# Editing a helical minibinder against an Agaricales ABM domain protein

The starting design is an 87-residue, three-helix minibinder that lays its third helix across a patch of helix and strand on the target, an ABM domain-containing protein from Agaricales. All structures and binding outcomes here are computed, not measured.

Target sequence: MGGFEDVPAQTKSGRVITVATLKINPGKEAYFEELITTTKNHALSDKEPGTFTYRTTRVLDKNGKPTGEYIIFEEYAGKAGFQEHAAQPPLQAIMAEKDVIASINLEFADEF

Starting binder: SESSEEEEELARELQAKAQALFELYKNLDDDDEEEVRELESEVDELKNRLQKALESASDDSWARLTFAYMFASGMLAGIEKILEESQ

Backbone model:
Amino acid sequence: MGGFEDVPAQTKSGRVITVATLKINPGKEAYFEELITTTKNHALSDKEPGTFTYRTTRVLDKNGKPTGEYIIFEEYAGKAGFQEHAAQPPLQAIMAEKDVIASINLEFADEF
Amino acid sequence: SESSEEEEELARELQAKAQALFELYKNLDDDDEEEVRELESEVDELKNRLQKALESASDDSWARLTFAYMFASGMLAGIEKILEESQ
Repeated sequence: MGGFEDVPAQTKSGRVITVATLKINPGKEAYFEELITTTKNHALSDKEPGTFTYRTTRVLDKNGKPTGEYIIFEEYAGKAGFQEHAAQPPLQAIMAEKDVIASINLEFADEF
Repeated sequence: SESSEEEEELARELQAKAQALFELYKNLDDDDEEEVRELESEVDELKNRLQKALESASDDSWARLTFAYMFASGMLAGIEKILEESQ
């Protein structure tokens, strides 16, 4: 089972919206920013027509200083758009790095 | 029967295993070929299970399984690099 029709409308917008929260190992932040910027530029290019939004942000503490955590806001043309992005070389290169990412959390959201 | 609870439980199990293997991968420091090969074997088996699960996944479990598959693919690529460099 698992047909698209068995679930309420996937999203009100018709898009797959994700929020990725990443904690980066101390000292690896600049390298991570280089990798995720490459991923962002690829995602927003004509090579990924199914990506509508890819925003890279630094989490700040109460004094406005970066904490070493990141939030990536993403929007895709449905399931297919997300799956296409997940298969791209820049993202695979990040996921192959052993000592850069301490943890990842991925949540899916629907705009109302 | 086909229930989203059963699919959800499978998805949670596979995601938890993918996360556990990722934690092991992050601590992989040695050049012991046997330990690296064993981890590679475990990740490859997980990737195969995830791929099969994705082919029949409901909309309720699909995203979680896709994310876990992405982990497994990245770990396998990283391990292959280690094996190529180690001897």

Along binder helix 3, Trp62, Thr66 and Met70 cover the target's helical stretch from Lys79 to Met95. Binder Ala63 and Phe67 face the target's strand residues Ile104, Leu106 and Phe108, while Phe71 spans helix and strand. At the polar edges, binder Tyr25, Lys26 and Leu28 hydrogen-bond to the target around Lys98, and binder Asp59 pairs with target Lys79.

## Trial 1: A20R

Binder Ala20, in helix 1, makes no lasting contact with the target. The predicted consequence of A20R is greatly weakened binding, so the starting design remains the current lead.

The variant cannot be placed reliably, and the contacts do not say why. Perhaps a long, charged side chain disturbs the binder's own helical packing.

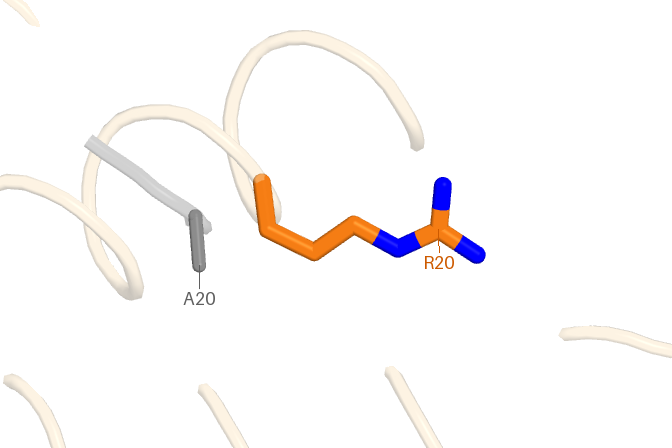
A20R overlaid on the earlier pose, with the old side chain gray and the new one orange; target residues, blue in other close-ups, are too distant to draw. Here and below, any dashes link polar atoms that lie close in one sampled model; the text goes by what most predictions agree on, which may be fewer bonds.

## Trial 2: F67R

Binder Phe67, in helix 3, rests on target Ile104 and Leu106. Under F67R, predicted affinity moves sharply downward, and the edit is dropped.

No dependable binding mode emerges. Arginine probably pays heavily for bringing a charge onto a greasy strand surface that suits a phenyl ring.

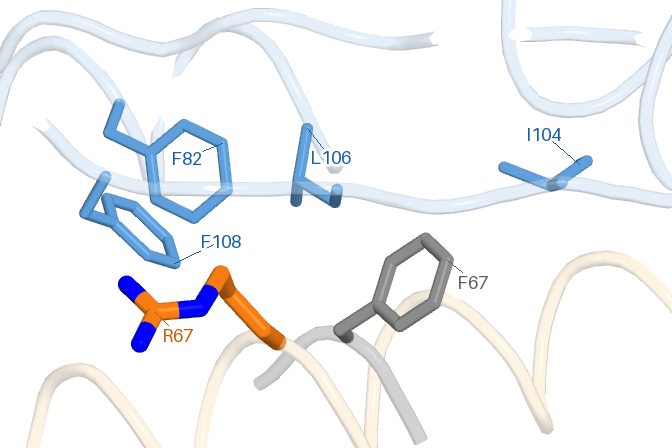
F67R overlaid on the earlier pose, with target Phe82, Ile104, Leu106 and Phe108.

## Trial 3: S4E+S56T+F67I

Binder Ser4 in helix 1 and Ser56 in helix 2 have no regular target partners, whereas Phe67 lies on the strand. With S4E+S56T+F67I, the binder is predicted to hold the target less firmly, and the current lead stands.

The variant's placement is uncertain. Isoleucine stays hydrophobic but lacks the ring's reach, making it the natural suspect, although this trial cannot clear the serine edits.

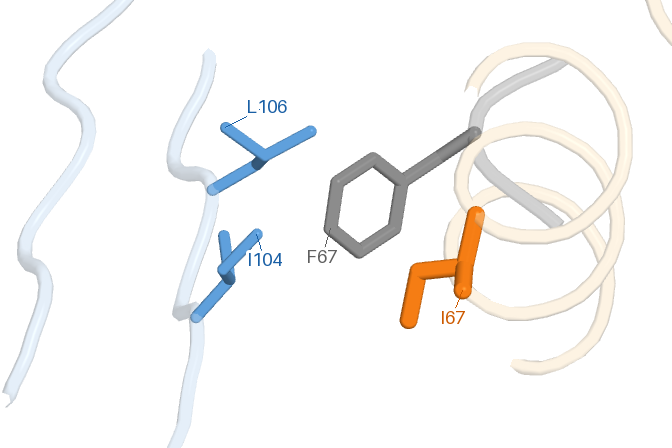
F67I beside target Ile104 and Leu106.

## Trial 4: D59G

Binder Asp59, in the loop before helix 3, forms a salt bridge with target Lys79. Given D59G, the variant is expected to fall far short of the current lead in binding, and it is set aside.

The complex has no trustworthy arrangement. Glycine removes the charge and may also loosen the loop that positions the main binding helix.

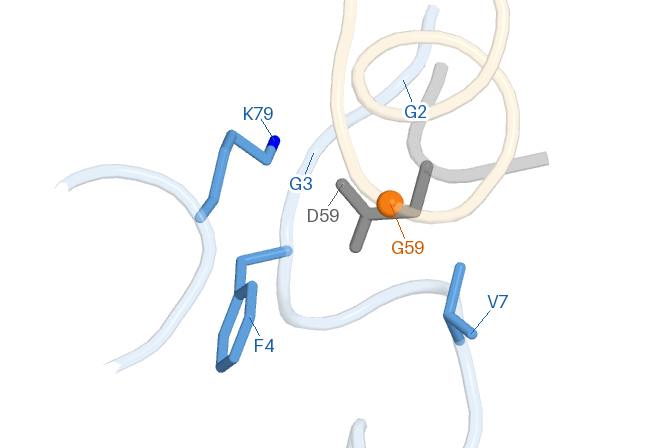
D59G overlaid on the earlier pose, with target Lys79, Phe4 and Val7 among the residues drawn.

## Trial 5: F22W+A63G

Binder Phe22, in helix 1, grazes target Ile101, and Ala63, in helix 3, sits against target Phe108. Predicted affinity after F22W+A63G is improved, and this variant becomes the current lead.

Trp22 settles on target Met95, while Gly63 only brushes target Phe4 and Val7. The target's N-terminal segment also gains contacts, its Met1, Val7 and Ala9 meeting binder Gln19, Trp62 and Asp59 respectively. The larger indole may fill spare space while glycine makes room for that segment, but neither edit can take the credit alone.

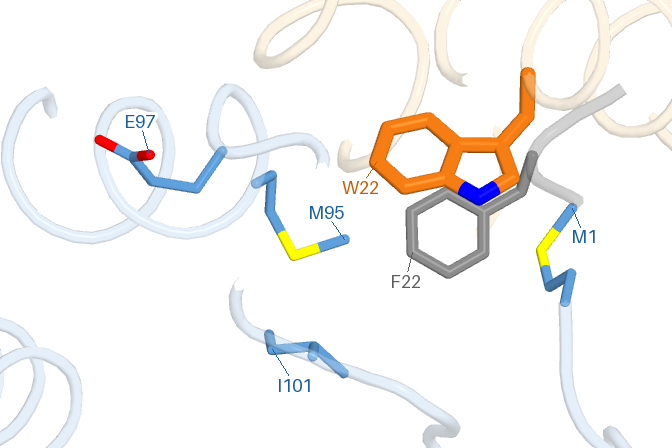
F22W with target Met1, Met95, Glu97 and Ile101.

## Trial 6: G74T

Binder Gly74, in helix 3, lies just within reach of target Gln92, Met95 and Ala96. The computed consequence of G74T is much weaker binding, so glycine stays.

The variant finds no convincing fit. Glycine probably lets the binder and target helices approach closely, and a branched threonine would wedge them apart. Light contact need not mean spare room.

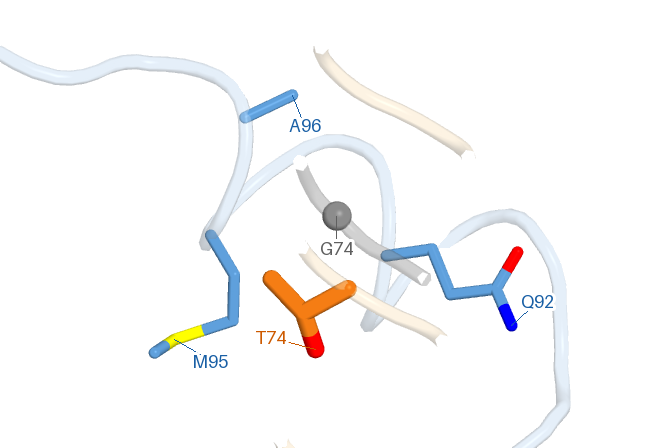
G74T with target Gln92, Met95 and Ala96.

## Trial 7: F71E+G78V

In binder helix 3, Phe71 nestles among target Met1, Met95 and Ile104, and Gly78 skims target Ala96. Under F71E+G78V, modelled affinity moves downward, and neither edit is kept.

Glu71 retains only a glancing contact with Met95, and Val78 still just skims Ala96. Binder Leu28 and Asp30 lose their hydrogen bond and salt bridge to target Lys98, although binder Trp22, Tyr25 and Phe67 pick up contacts. Putting a carboxylate on a hydrophobic patch is the likelier cause, but valine may contribute.

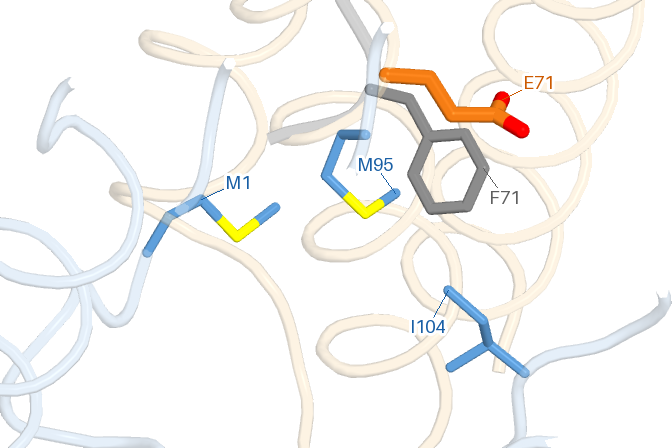
F71E with target Met1, Met95 and Ile104.

## Trial 8: Y25Q+L28D

Binder Tyr25, in helix 1, lies against target Ala96 and Lys98 and hydrogen-bonds to the Ala96 backbone. In the following loop, the backbone of binder Leu28 bonds to Lys98. With Y25Q+L28D, the binder is modelled as holding the target far less firmly, and the pair is discarded.

The new contacts cannot be read with confidence. Glutamine lacks tyrosine's broad packing face, and aspartate may reshape the loop, so either could undo this edge.

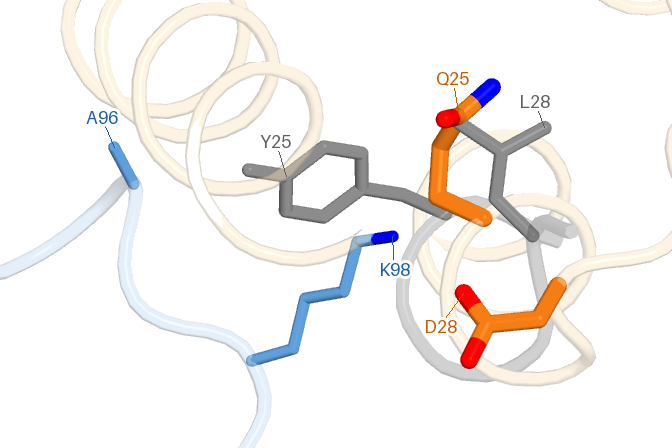
Y25Q+L28D overlaid on the earlier pose, with target Ala96 and Lys98.

## Trial 9: S73L

Binder Ser73, in helix 3, touches target Gln92. Given S73L, the variant is expected to surpass the current lead in binding, and it takes over.

Leu73 keeps Gln92 and also reaches target Ala87. The longer, nonpolar side chain plausibly extends the hydrophobic footprint over surface that serine leaves uncovered.

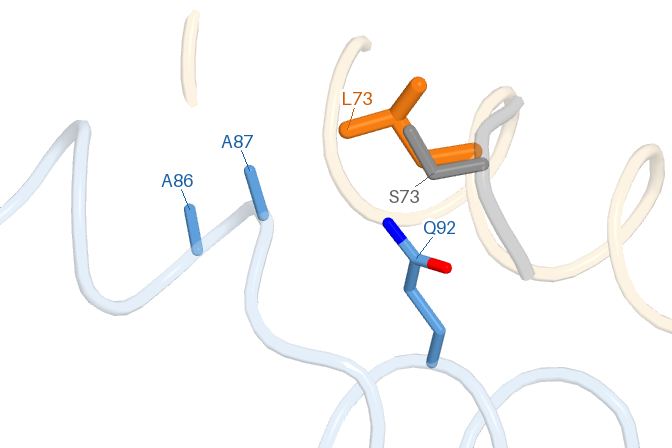
S73L with target Ala86, Ala87 and Gln92.

## Trial 10: W62Y+G78E

Binder Trp62, early in helix 3, leans on target Lys79 and Phe82, while Gly78 lightly meets target Ala96. Predicted affinity after W62Y+G78E is greatly reduced, leaving the current lead in place.

No reliable complex results. Tyrosine may cover the target helix less well than tryptophan, or glutamate may be too large or polar beside Ala96. The trial cannot separate these explanations.

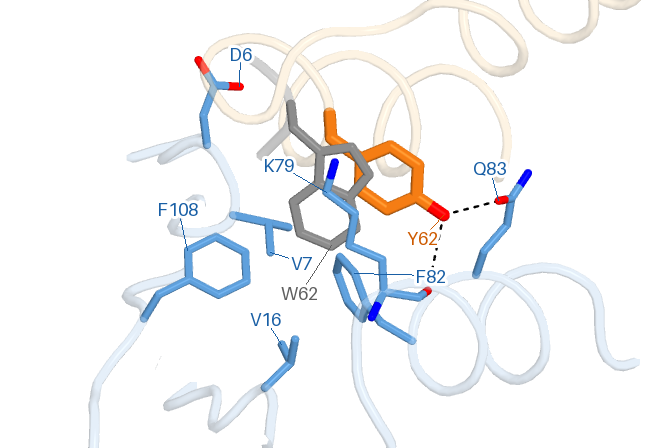
W62Y with surrounding target residues, including Val7, Lys79, Phe82, Gln83 and Phe108.

## Trial 11: M70I

In the current lead, Met70 sits midway along the binding face of helix 3, against target Ala86 and Leu91. The predicted consequence of M70I is strengthened binding, and the edit is carried forward.

Ile70 holds those partners and adds target Met95. A branched, less flexible hydrophobe may fit this spot more snugly and give up less freedom on binding.

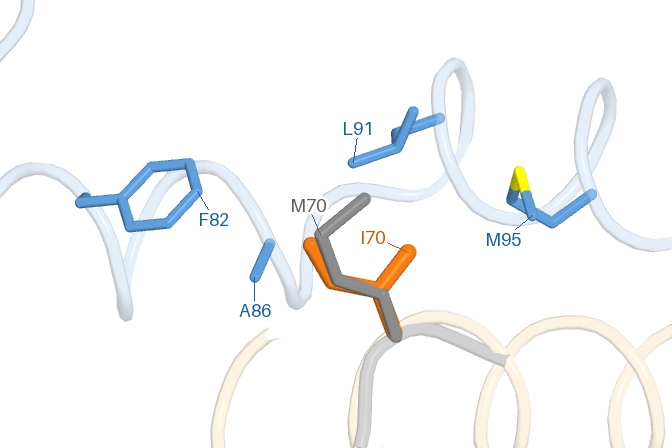
M70I with target Phe82, Ala86, Leu91 and Met95.

## Trial 12: V43A+D44E+Q51D

Binder Val43, Asp44 and Gln51 belong to helix 2 and have no persistent target contacts. Under V43A+D44E+Q51D, computed affinity moves upward, and all three edits join the current lead.

The new residues also stay off the interface. Elsewhere, binder Trp22 gains a hydrogen bond to the target's Met95 backbone and contact with Ile101, and binder Lys26 meets target Lys98. Binder Phe67 and Phe71 release target Phe4 and Met1. A small adjustment of the bundle might seat helix 1 better, but that link is indirect and cannot be assigned to one edit.

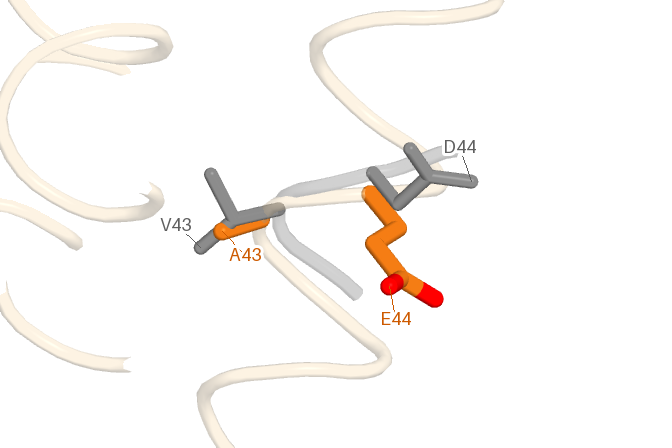
V43A+D44E, with no target residue near enough to draw.

## Trial 13: F67I

Binder Phe67 now lies along target Ile104, Asn105 and Leu106. With F67I alone, the binder is predicted to grip the target less firmly, so phenylalanine is retained.

Ile67 gives up the strand and touches target Phe4. Other contacts with the target's N-terminus appear, while the recent gains at binder Trp22 and Lys26 disappear. Taken with the arginine result, this suggests that the strand needs the ring's shape and reach as well as its hydrophobicity.

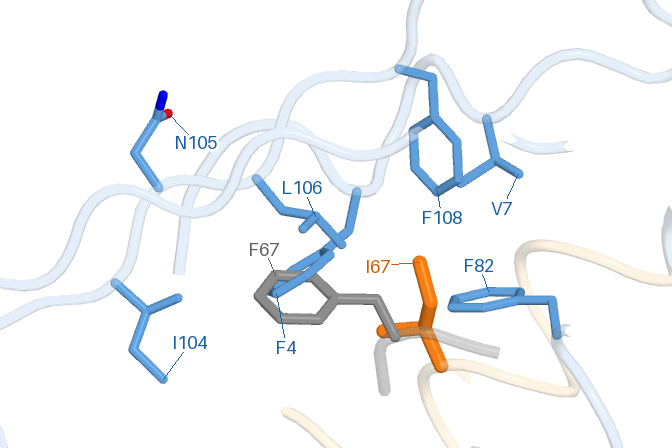
F67I with nearby target residues, including Phe4, Ile104, Asn105 and Leu106.

## Trial 14: K17E

Binder Lys17, in helix 1, has no stable partner on the target. Given K17E, the variant is expected to roughly equal the current lead in binding, and it is not adopted.

Glu17 likewise stays clear of the target, which probably explains why reversing the charge matters so little.

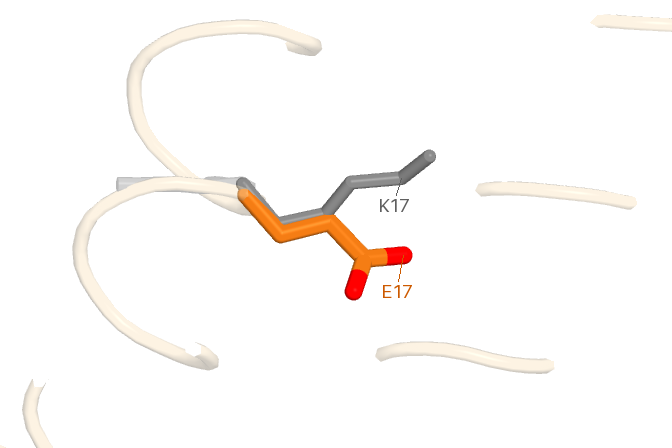
K17E, with no target residue close enough to show.

## Trial 15: E8V

Binder Glu8, early in helix 1, makes no consistent target contact. Modelled affinity after E8V is essentially unchanged, and the current lead is kept.

Val8 does not engage the target either. Binder Asp59 and Phe67 pick up target Ala9 and Phe4, suggesting that extra contacts with the target's N-terminal segment are worth little by themselves.

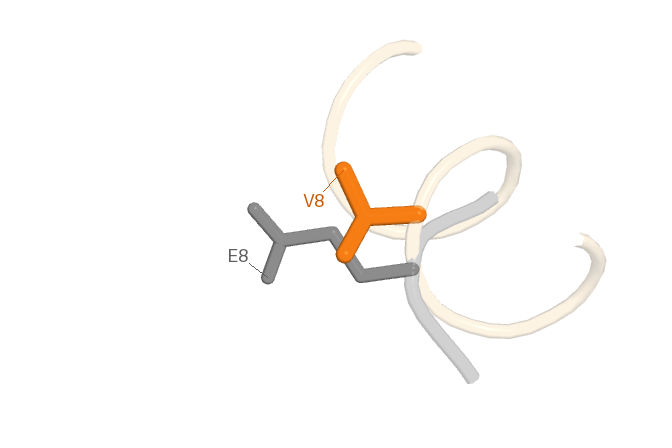
E8V, with no target residue within drawing range.

## Trial 16: W22F+L73I

Binder Trp22 lies against target Met95 and Ile101 and hydrogen-bonds to the Met95 backbone, while binder Leu73 covers target Ala87 and Gln92. The predicted consequence of W22F+L73I is greatly weakened binding, and both edits are rejected.

Ile73 keeps leucine's partners, but Phe22 cannot donate the hydrogen bond and scarcely reaches Met95. Binder Lys26 also loses its contact with target Lys98 and its bond to the Ile101 backbone. This points toward loss of the indole, although a cost from isoleucine's different branching cannot be excluded.

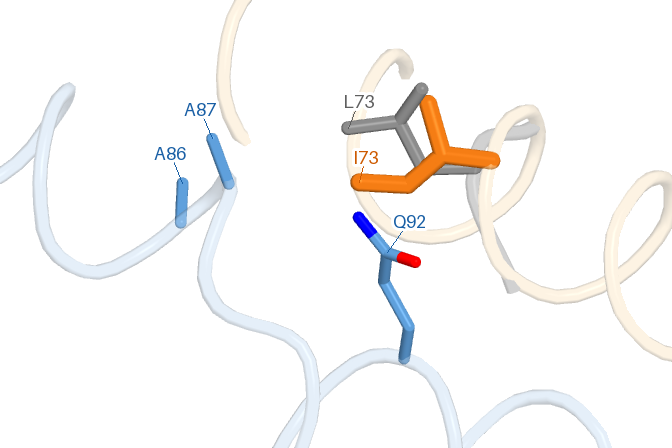
L73I with target Ala86, Ala87 and Gln92.

## The resulting design: F22W+V43A+D44E+Q51D+A63G+M70I+S73L

The best design is the one from trial 12. It is predicted to bind far better than the start, with a confidently modelled interface.

Final binder: SESSEEEEELARELQAKAQALWELYKNLDDDDEEEVRELESEAEELKNRLDKALESASDDSWGRLTFAYIFALGMLAGIEKILEESQ

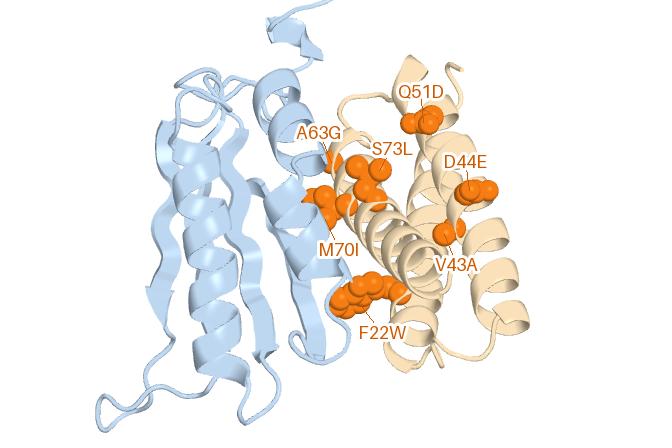
The whole final complex, with the target pale blue, the binder pale orange and side chains that differ from the start as orange spheres.

## What this target wants from a binder

The predictions favor a largely hydrophobic face on binder helix 3. Trp62 and Thr66 cover target Phe82, the aromatic Phe67 lies on the target strand from Ile104 to Leu106, and Phe71 bridges target Met95 and Ile104. Single edits support a branched isoleucine at binder position 70, against target Ala86, Leu91 and Met95, and a leucine at 73, reaching target Ala87. They also favor keeping glycine at 74, where room appears scarce.

At the edges, the predictions favor binder Asp59 opposite target Lys79, and binder Tyr25, Lys26, Leu28 and Asp30 gathered around target Lys98. Tryptophan at binder position 22 offers both packing and a hydrogen bond at target Met95, although its support comes only from combined edits.

They argue against putting charge on the hydrophobic face, shrinking its aromatic side chains or crowding the close approach of the helices. Binder positions off the interface still need care: the edits at 8 and 17 are about neutral and the helix 2 set improves predicted binding, but arginine at 20 greatly weakens it.